Student: The target is a metal-binding protein from Gammaproteobacteria, and the binder is a 94-residue minibinder.
Target sequence: MNRSITSLMLSSALLLGGAATAQAAMPDEATLYMNPECGCCHEYARLLEERGVAVTVIDDVEVGKIKQQVGLPYGKGSCHTTLMGDYAIEGHVPFEAIETLFKQRLNVGGIGLAGMPIGTPGMPGPKQGDWEVYQFTDQEPMPFMTL
Starting binder sequence: GYIVAMEADTKNGMYYFKFWSEEGEIFSIYVPEDSKNLKKDKKEIKKLAEKIVEKVKEKLAEYLDENVAGEFKFENYDIFIDKDGDKYEILIVN

Computed backbone of the complex, before any changes:
Amino acid sequence: MNRSITSLMLSSALLLGGAATAQAAMPDEATLYMNPECGCCHEYARLLEERGVAVTVIDDVEVGKIKQQVGLPYGKGSCHTTLMGDYAIEGHVPFEAIETLFKQRLNVGGIGLAGMPIGTPGMPGPKQGDWEVYQFTDQEPMPFMTL
Amino acid sequence: GYIVAMEADTKNGMYYFKFWSEEGEIFSIYVPEDSKNLKKDKKEIKKLAEKIVEKVKEKLAEYLDENVAGEFKFENYDIFIDKDGDKYEILIVN
Repeated sequence: MNRSITSLMLSSALLLGGAATAQAAMPDEATLYMNPECGCCHEYARLLEERGVAVTVIDDVEVGKIKQQVGLPYGKGSCHTTLMGDYAIEGHVPFEAIETLFKQRLNVGGIGLAGMPIGTPGMPGPKQGDWEVYQFTDQEPMPFMTL
Repeated sequence: GYIVAMEADTKNGMYYFKFWSEEGEIFSIYVPEDSKNLKKDKKEIKKLAEKIVEKVKEKLAEYLDENVAGEFKFENYDIFIDKDGDKYEILIVN
């Protein structure tokens, strides 16, 4: 093959390499479980989609059963539960924490942020204080990140 | 009744009120300072917060869960609730 064809193949390889390095360490699909008519839950899903995550919303199941199935610690729940890759993401977890989880590939069930803190993704208003993102397995939750 | 309000927290762009019930419940109420329809004096915002606390307790009486996070509408407001045991954080948005 002549040098012109080789140069074109090299350009294609660079484009593929660039695409692989541009992945933000979050998977490209998620399933979000919520109760019907949860506006902040829909907003969280929309914000995930803005980051390139294709979100399937399921609002016709008991969200508490999903939380039980993923081993969520008692008293740490929120209004929705998102499944991404092999992890459960509980509540309005800031996307930096999700990206960190997938970069570190921790051997845990998931991460979460209890309740609906003001200013978290999907919630209105400005940040009021630190956000204590926890990690969990089948045992007591442990600190993961403070944001 | 409810007793005692806190000073507004202007550093974070919010009016902030704290209420105690006779049962020992603590309600932290947040209202954005720059809300066009809520930029009134602290006395009127305090009265609104007291009314919303009563409505929140009615809404949560339907739940048996110790930790409830949710959203509902009351009058012209969107109300966001985060309940953790005896502590409630309530955001009021118009």
Every structure and outcome here is computed; no experiment stands behind any of them. The first variant carries I81T, in strand 5 of the binder. What does swapping Ile for Thr do?

Tutor: I81T is expected to hurt badly, so the starting design stays the best design so far. Binder Ile81 has only slight contact with the target's Met116, and with Thr the model no longer finds a placement it trusts. Since so little target contact is at stake, the harm probably comes from putting a polar hydroxyl where the binder itself wants a greasy side chain.

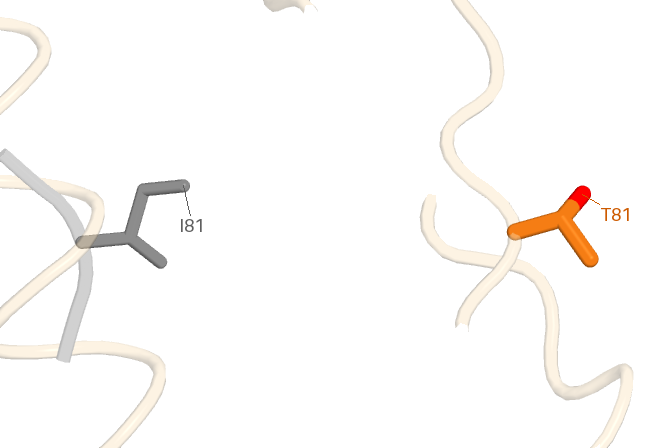
Close-up of I81T laid onto the earlier design's pose, with the old side chain gray and the new one orange; no target residue is close enough to be drawn. In every panel, a dashed line is a polar contact in that particular model; a bond that most other predictions lack is treated as absent in the text.

Student: Next is E71A, in strand 4. It trades a charged side chain for a methyl group. How does it fare?

Tutor: E71A is expected to hurt badly, and it is dropped. In the starting design, the side chain of binder Glu71 hydrogen-bonds to the backbone of the target's Gly39 and Cys40. Ala has nothing to make those bonds with, which likely explains why the predicted placement falls apart.

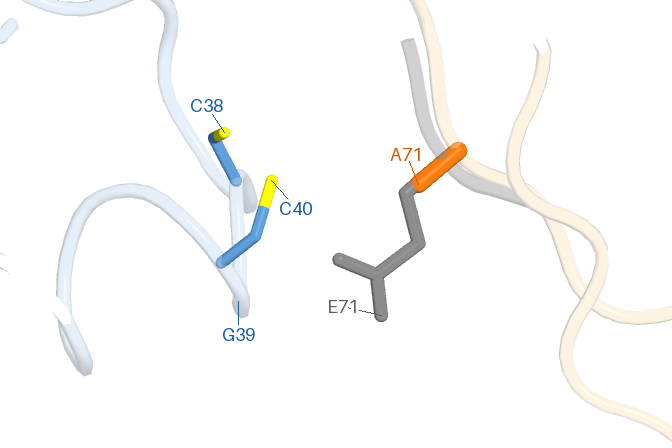
Close-up of E71A laid onto the earlier design's pose, near target residues Cys38, Gly39 and Cys40.

Student: What about N12D, in a loop? The size hardly changes, but a negative charge appears.

Tutor: N12D is expected to hurt, and the starting design remains the best design so far. Binder Asn12 sits lightly against the target's Pro126, Lys127 and Gln128; with Asp, no reliable placement emerges. The contacts don't explain this. A negative charge near Lys127 might even have seemed favorable.

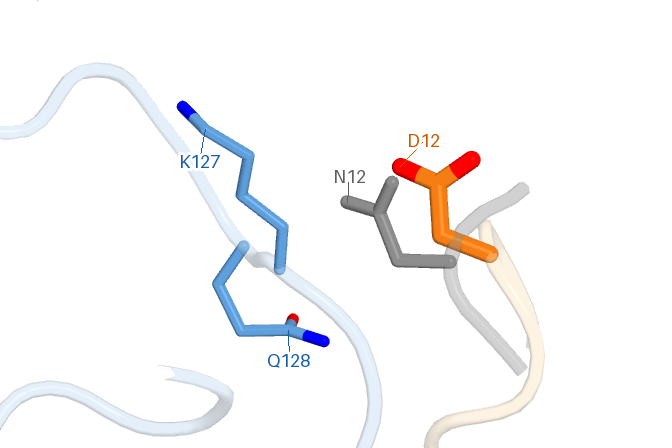
Close-up of N12D laid onto the earlier design's pose, near target residues Lys127 and Gln128.

Student: Back to position 71 with E71S. Ser is shorter than Glu and uncharged, but still polar. What happens?

Tutor: E71S is expected to make little difference, so it is not carried forward. The Ser71 side chain still hydrogen-bonds to the backbone of target Gly39 and Cys40, and it also rests against Cys40. Elsewhere, binder Lys59 gains a salt bridge with target Glu37, while binder Asn67 and Phe80 lose their contacts with Gly75 and Met116. Together with E71A, this suggests that the hydrogen bonds matter more here than the negative charge.

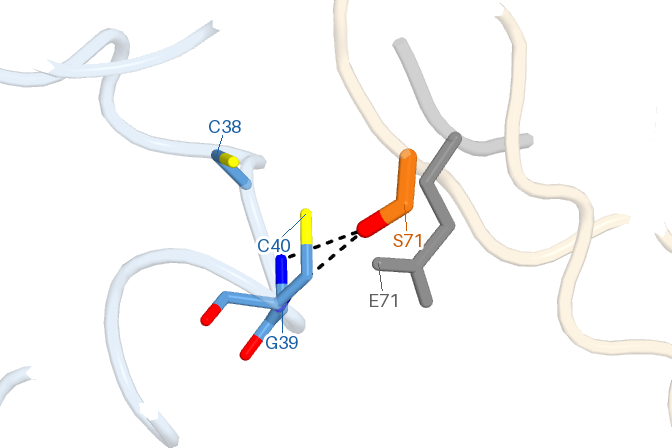
Close-up of E71S, near target residues Cys38, Gly39 and Cys40.

Student: Now V93F, in strand 6. Does a larger greasy side chain do well there?

Tutor: V93F is expected to hurt, and the best design so far is unchanged. Binder Val93 lies against the target's Pro124. Phe keeps the greasy character, yet the prediction loses its confident placement. The likeliest reason is bulk: Phe is much larger than Val and may not fit.

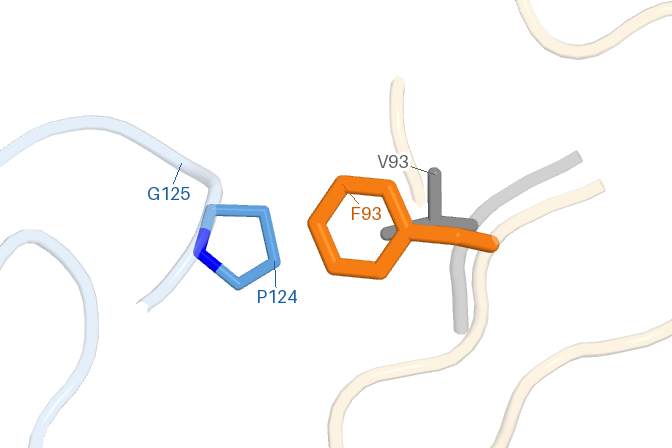
Close-up of V93F, near target residues Pro124 and Gly125.

Student: Position 81 again, this time I81G, which removes the side chain altogether. What is the result?

Tutor: I81G is expected to hurt badly, and it is set aside. The slight touch on target Met116 is a small thing to lose, but once more the model has no dependable placement. As with I81T, the binder probably misses the greasy side chain for its own packing.

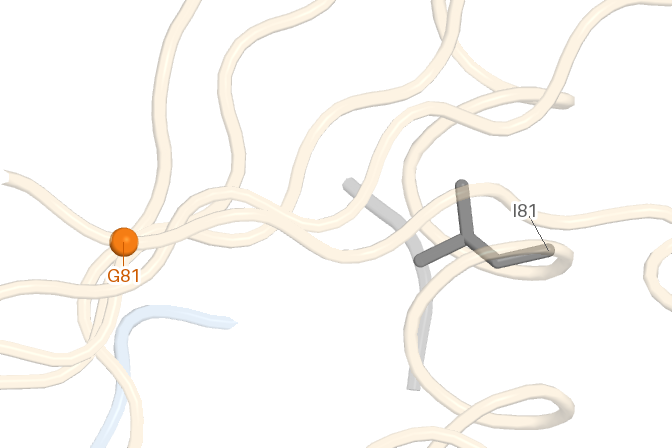
Close-up of I81G laid onto the earlier design's pose; no target residue is close enough to be drawn.

Student: D78R, in strand 5, turns a negative side chain into a long positive one. What does that do?

Tutor: D78R is expected to help, and it becomes the best design so far. Asp78 has no steady contact with the target, whereas Arg78 just reaches Gly39 and Cys40. Other contacts are lost: binder Met14 with target Pro126, Asn67 with Gly75, and Ala69 with Gly115. The contact list therefore doesn't account for the gain; the reversed charge or the longer reach may.

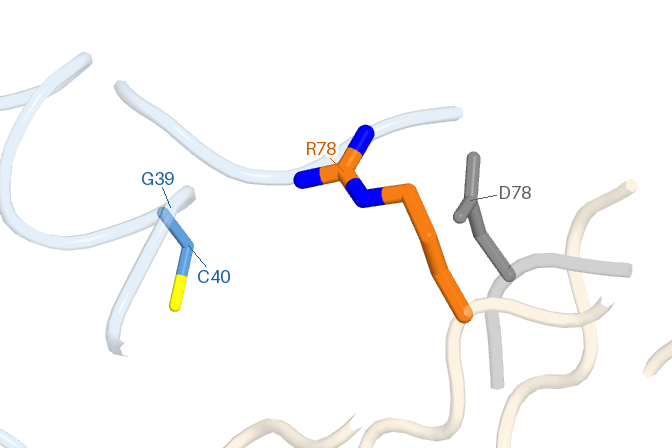
Close-up of D78R, near target residues Gly39 and Cys40.

Student: With Arg78 in place, consider A69S in strand 4, which adds one hydroxyl. Better or worse?

Tutor: A69S is expected to make little difference, so Ala69 stays. Both Ala and Ser sit against the target's Ser78 and Met116. Binder Asp82 picks up a side-chain hydrogen bond to the backbone of Met116, but the prediction is no better for it. The two side chains are nearly the same size, which fits such a small effect.

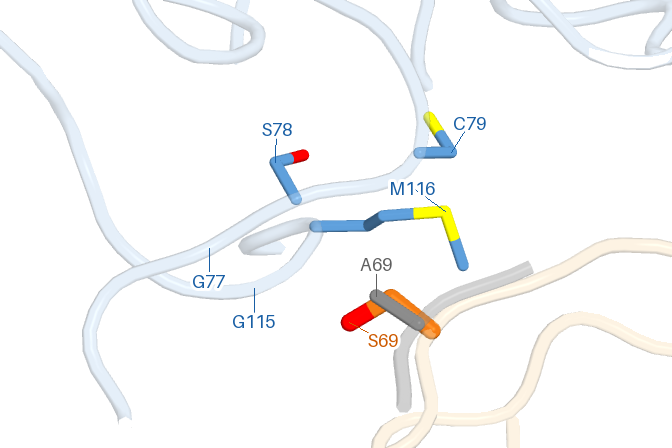
Close-up of A69S, near target residues Gly77, Ser78, Cys79, Gly115 and Met116.

Student: What about E71R? Arg can hydrogen-bond too, but it is longer and positive.

Tutor: E71R is expected to hurt badly, and the best design so far keeps Glu71. That Glu hydrogen-bonds to the backbone of target Gly39 and Cys40 and lies against Gly39. With Arg, no trustworthy placement remains. Being able to hydrogen-bond is evidently not enough; the extra size or the positive charge probably spoils the fit.

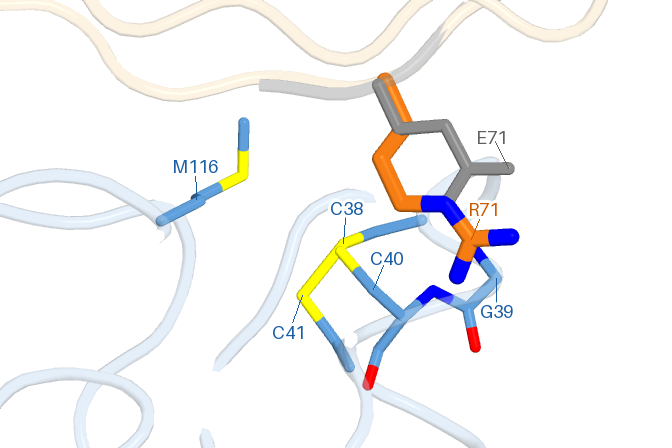
Close-up of E71R laid onto the earlier design's pose, near target residues Cys38, Gly39, Cys40, Cys41 and Met116.

Student: V68G is in the loop just before strand 4. What does losing Val's side chain do?

Tutor: V68G is expected to help, and it joins Arg78 in the best design so far. Val68 has no steady target contact, while Gly68 lightly touches Gly77 and Gly115. Around it, binder Tyr63 gains a hydrogen bond with target Asn35, Asn67 pairs backbone to backbone with Ser78, and Ala69 meets Gly115. Binder Val93 loses its contact with Pro124. Perhaps the smaller, more flexible Gly lets this loop settle closer to the target.

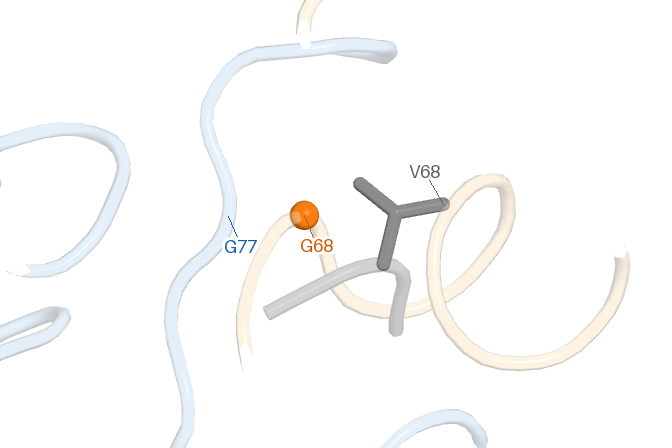
Close-up of V68G, near target residue Gly77.

Student: Now F80E, in strand 5. How does a charged side chain do in place of an aromatic one?

Tutor: F80E is expected to hurt badly, and it is rejected. Binder Phe80 nestles among the target's Cys40, Met116, Met123 and Pro124, a largely greasy setting. Glu leaves the model without a convincing placement, probably because a negative charge is poorly suited to those neighbors.

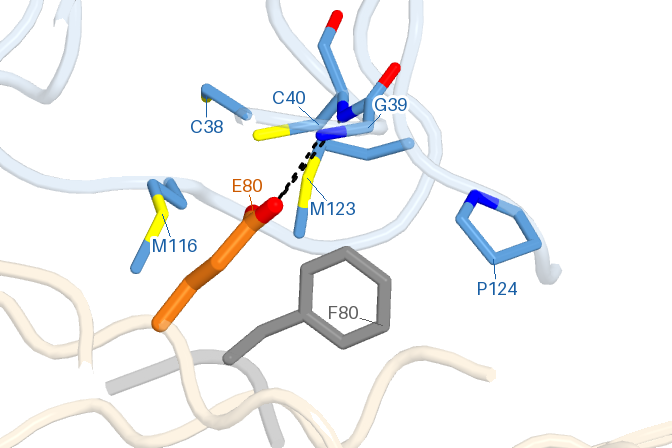
Close-up of F80E, near target residues Cys38, Gly39, Cys40, Met116, Met123 and Pro124.

Student: And D82S, also in strand 5? It removes a negative charge but keeps a polar group.

Tutor: D82S is expected to help, and it is carried forward. Asp82 touches target Gly115 and Met116, and its side chain hydrogen-bonds to the backbone of Met116. Ser82 keeps that hydrogen bond and the contact with Gly115, but not the packing against Met116. The backbone of binder Asn12 also gains a hydrogen bond to Gln128. A smaller, uncharged side chain that can still hydrogen-bond may simply sit more easily here.

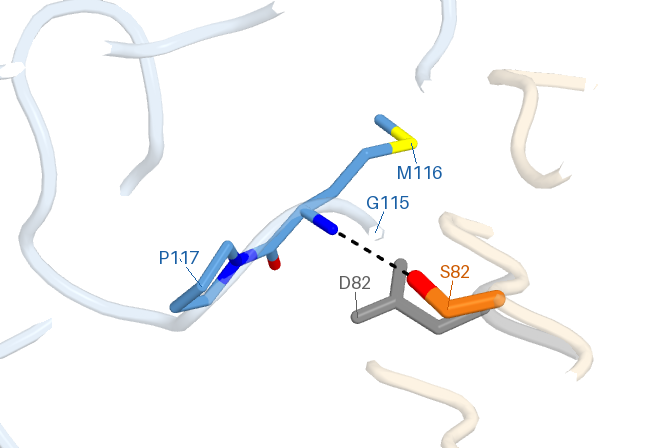
Close-up of D82S, near target residues Gly115, Met116 and Pro117.

Student: Position 80 again, with F80W. It stays aromatic but gets bigger. What is the outcome?

Tutor: F80W is expected to hurt badly, so Phe80 stays. Phe80 is still surrounded by target Cys40, Met116, Met123 and Pro124, and with Trp the confident placement disappears. Trp is greasy enough for the site, so its larger size is the likelier problem.

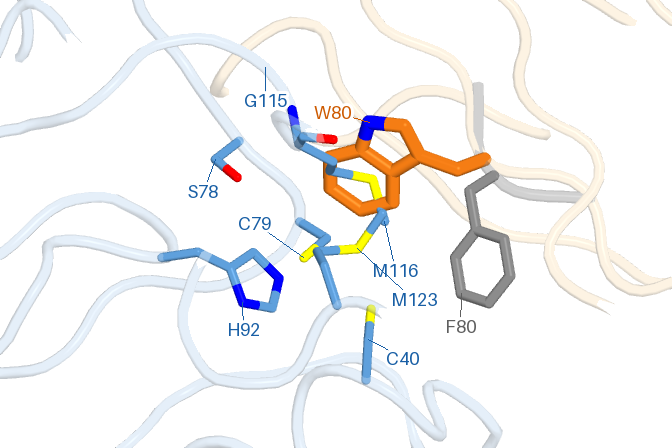
Close-up of F80W laid onto the earlier design's pose, near target residues Cys40, Ser78, Cys79, His92, Gly115, Met116 and Met123.

Student: This variant has two changes at once: G70Y in strand 4 and I81A in strand 5. What do they do together?

Tutor: G70Y and I81A together are expected to help, and both enter the best design so far. Gly70 only brushes target Cys79 and Met116, while Tyr70 packs against Asn35. Ala81 touches Met116 as slightly as Ile81 did. Binder Ala69 gains contact with Cys79, but Ser82 loses its hydrogen bond to Met116. Tyr70's new contact is a plausible source of the gain, though this variant alone cannot separate the two changes.

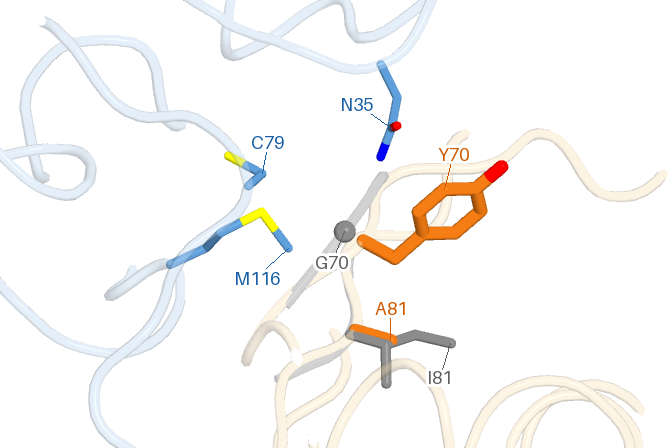
Close-up of G70Y and I81A, near target residues Asn35, Cys79 and Met116.

Student: Another pair, both in helix 1: D65E, which lengthens an acid, and N67F, which swaps a polar side chain for an aromatic one. What happens?

Tutor: D65E and N67F together are expected to hurt, and neither is kept. Glu65 brushes target Tyr74 and Gly75, where Asp65 brushes Tyr74 alone. Phe67 packs on Gly64 and Lys67 and keeps the backbone pairing with Ser78, but it loses the Asn side chain's hydrogen bond to the backbone of Gly64. Binder Tyr70 also comes away from Asn35. The lost hydrogen bond is a reasonable suspect, but the changes were not tested apart.

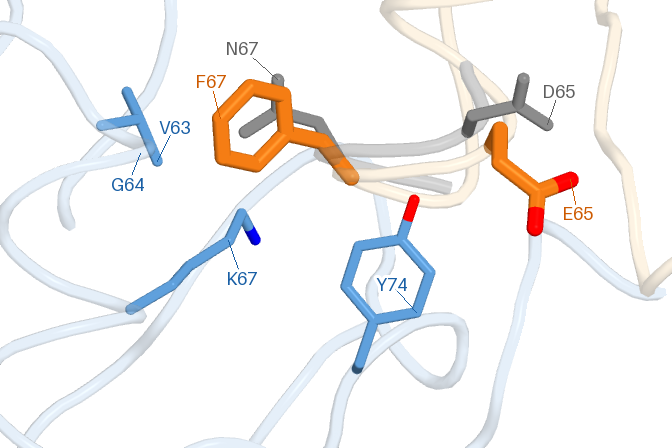
Close-up of N67F and D65E, near target residues Val63, Gly64, Lys67 and Tyr74.

Student: Y70N changes the new Tyr70 to a smaller polar residue. Does that matter?

Tutor: Y70N is expected to hurt, so Tyr70 stays. Tyr70 packs on target Asn35; Asn70 makes only light contact with Asn35, Cys79 and Met116. Binder Glu71 also loses its packing on Cys40, and Phe80 its packing on Met116. The smaller side chain probably gives up useful contact surface. This supports Tyr over Asn here, but doesn't show how Gly70 would do beside Ala81.

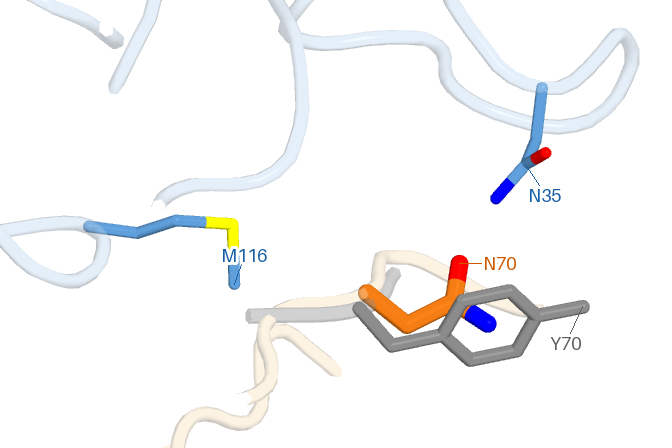
Close-up of Y70N, near target residues Asn35 and Met116.

Student: A81V puts a somewhat larger greasy side chain at position 81. What follows?

Tutor: A81V is expected to leave things much as they are, so Ala81 is retained. Both side chains barely meet target Met116. Both are also small and greasy, which probably explains why the swap matters so little.

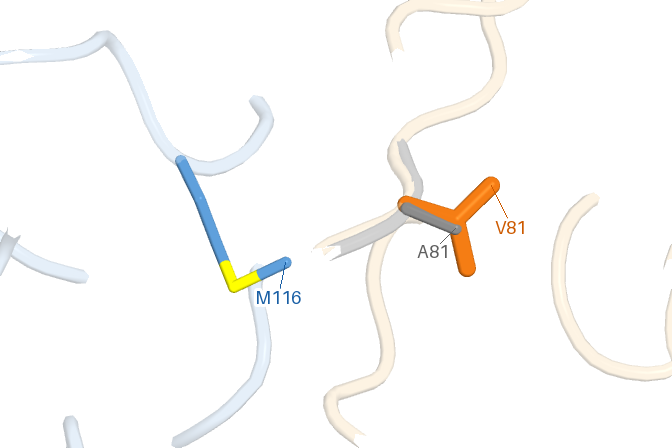
Close-up of A81V, near target residue Met116.

Student: And L91M, in strand 6, exchanging one greasy side chain for another?

Tutor: L91M is expected to be neutral, and Leu91 stays. Leu and Met both pack on target Ile118 and Pro124. They are similar in size and greasiness, so an even result is unsurprising.

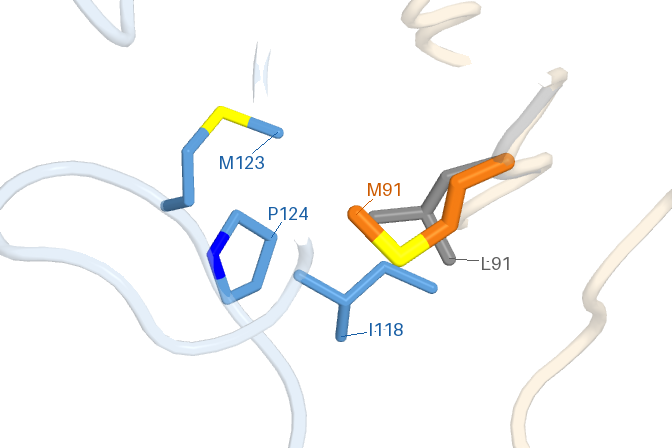
Close-up of L91M, near target residues Ile118, Met123 and Pro124.

Student: Which design is best overall, then, and what does it look like?

Tutor: It is the one carrying D78R, V68G, D82S, G70Y and I81A. Those changes together are expected to help greatly compared with the start, and the predicted interface is a confident one.
Final binder sequence: GYIVAMEADTKNGMYYFKFWSEEGEIFSIYVPEDSKNLKKDKKEIKKLAEKIVEKVKEKLAEYLDENGAYEFKFENYRIFASKDGDKYEILIVN

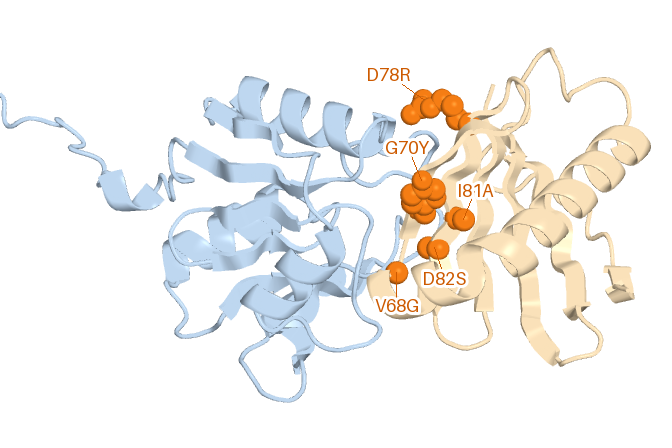
The whole final complex, with the target pale blue, the binder pale orange, and the side chains that differ from the start shown as orange spheres.

Student: So what does this target want from a binder?

Tutor: The predictions favor a polar side chain at binder position 71 that can hydrogen-bond to the backbone of target Gly39 and Cys40. Glu and Ser do about equally well; Ala and Arg are to be avoided. Position 80 favors Phe among target Cys40, Met116, Met123 and Pro124, with neither a charge nor the bulk of Trp.

At position 91, Leu or Met suits target Ile118 and Pro124. Binder Met14 and Tyr30 also meet Ile118, but neither was varied. Position 69 favors something small, Ala or Ser, beside Ser78 and Met116. At position 82, Ser is preferred to Asp, though its hydrogen bond to Met116 is absent from the final model and so may not be essential.

Tyr70, packed on Asn35, is favored over Asn. Asn67 looks worth keeping for its hydrogen bond to Gly64, but the evidence against Phe67 is clouded by D65E.

Some positions matter with little target contact. Position 81 seems to need a greasy side chain: Thr and Gly fail in the starting design, while Ala and Val are about equal later on, beside Tyr70. Arg78 and Gly68 are favored over Asp and Val, for reasons the contacts only partly show. Asp at position 12 and Phe at position 93 are best avoided.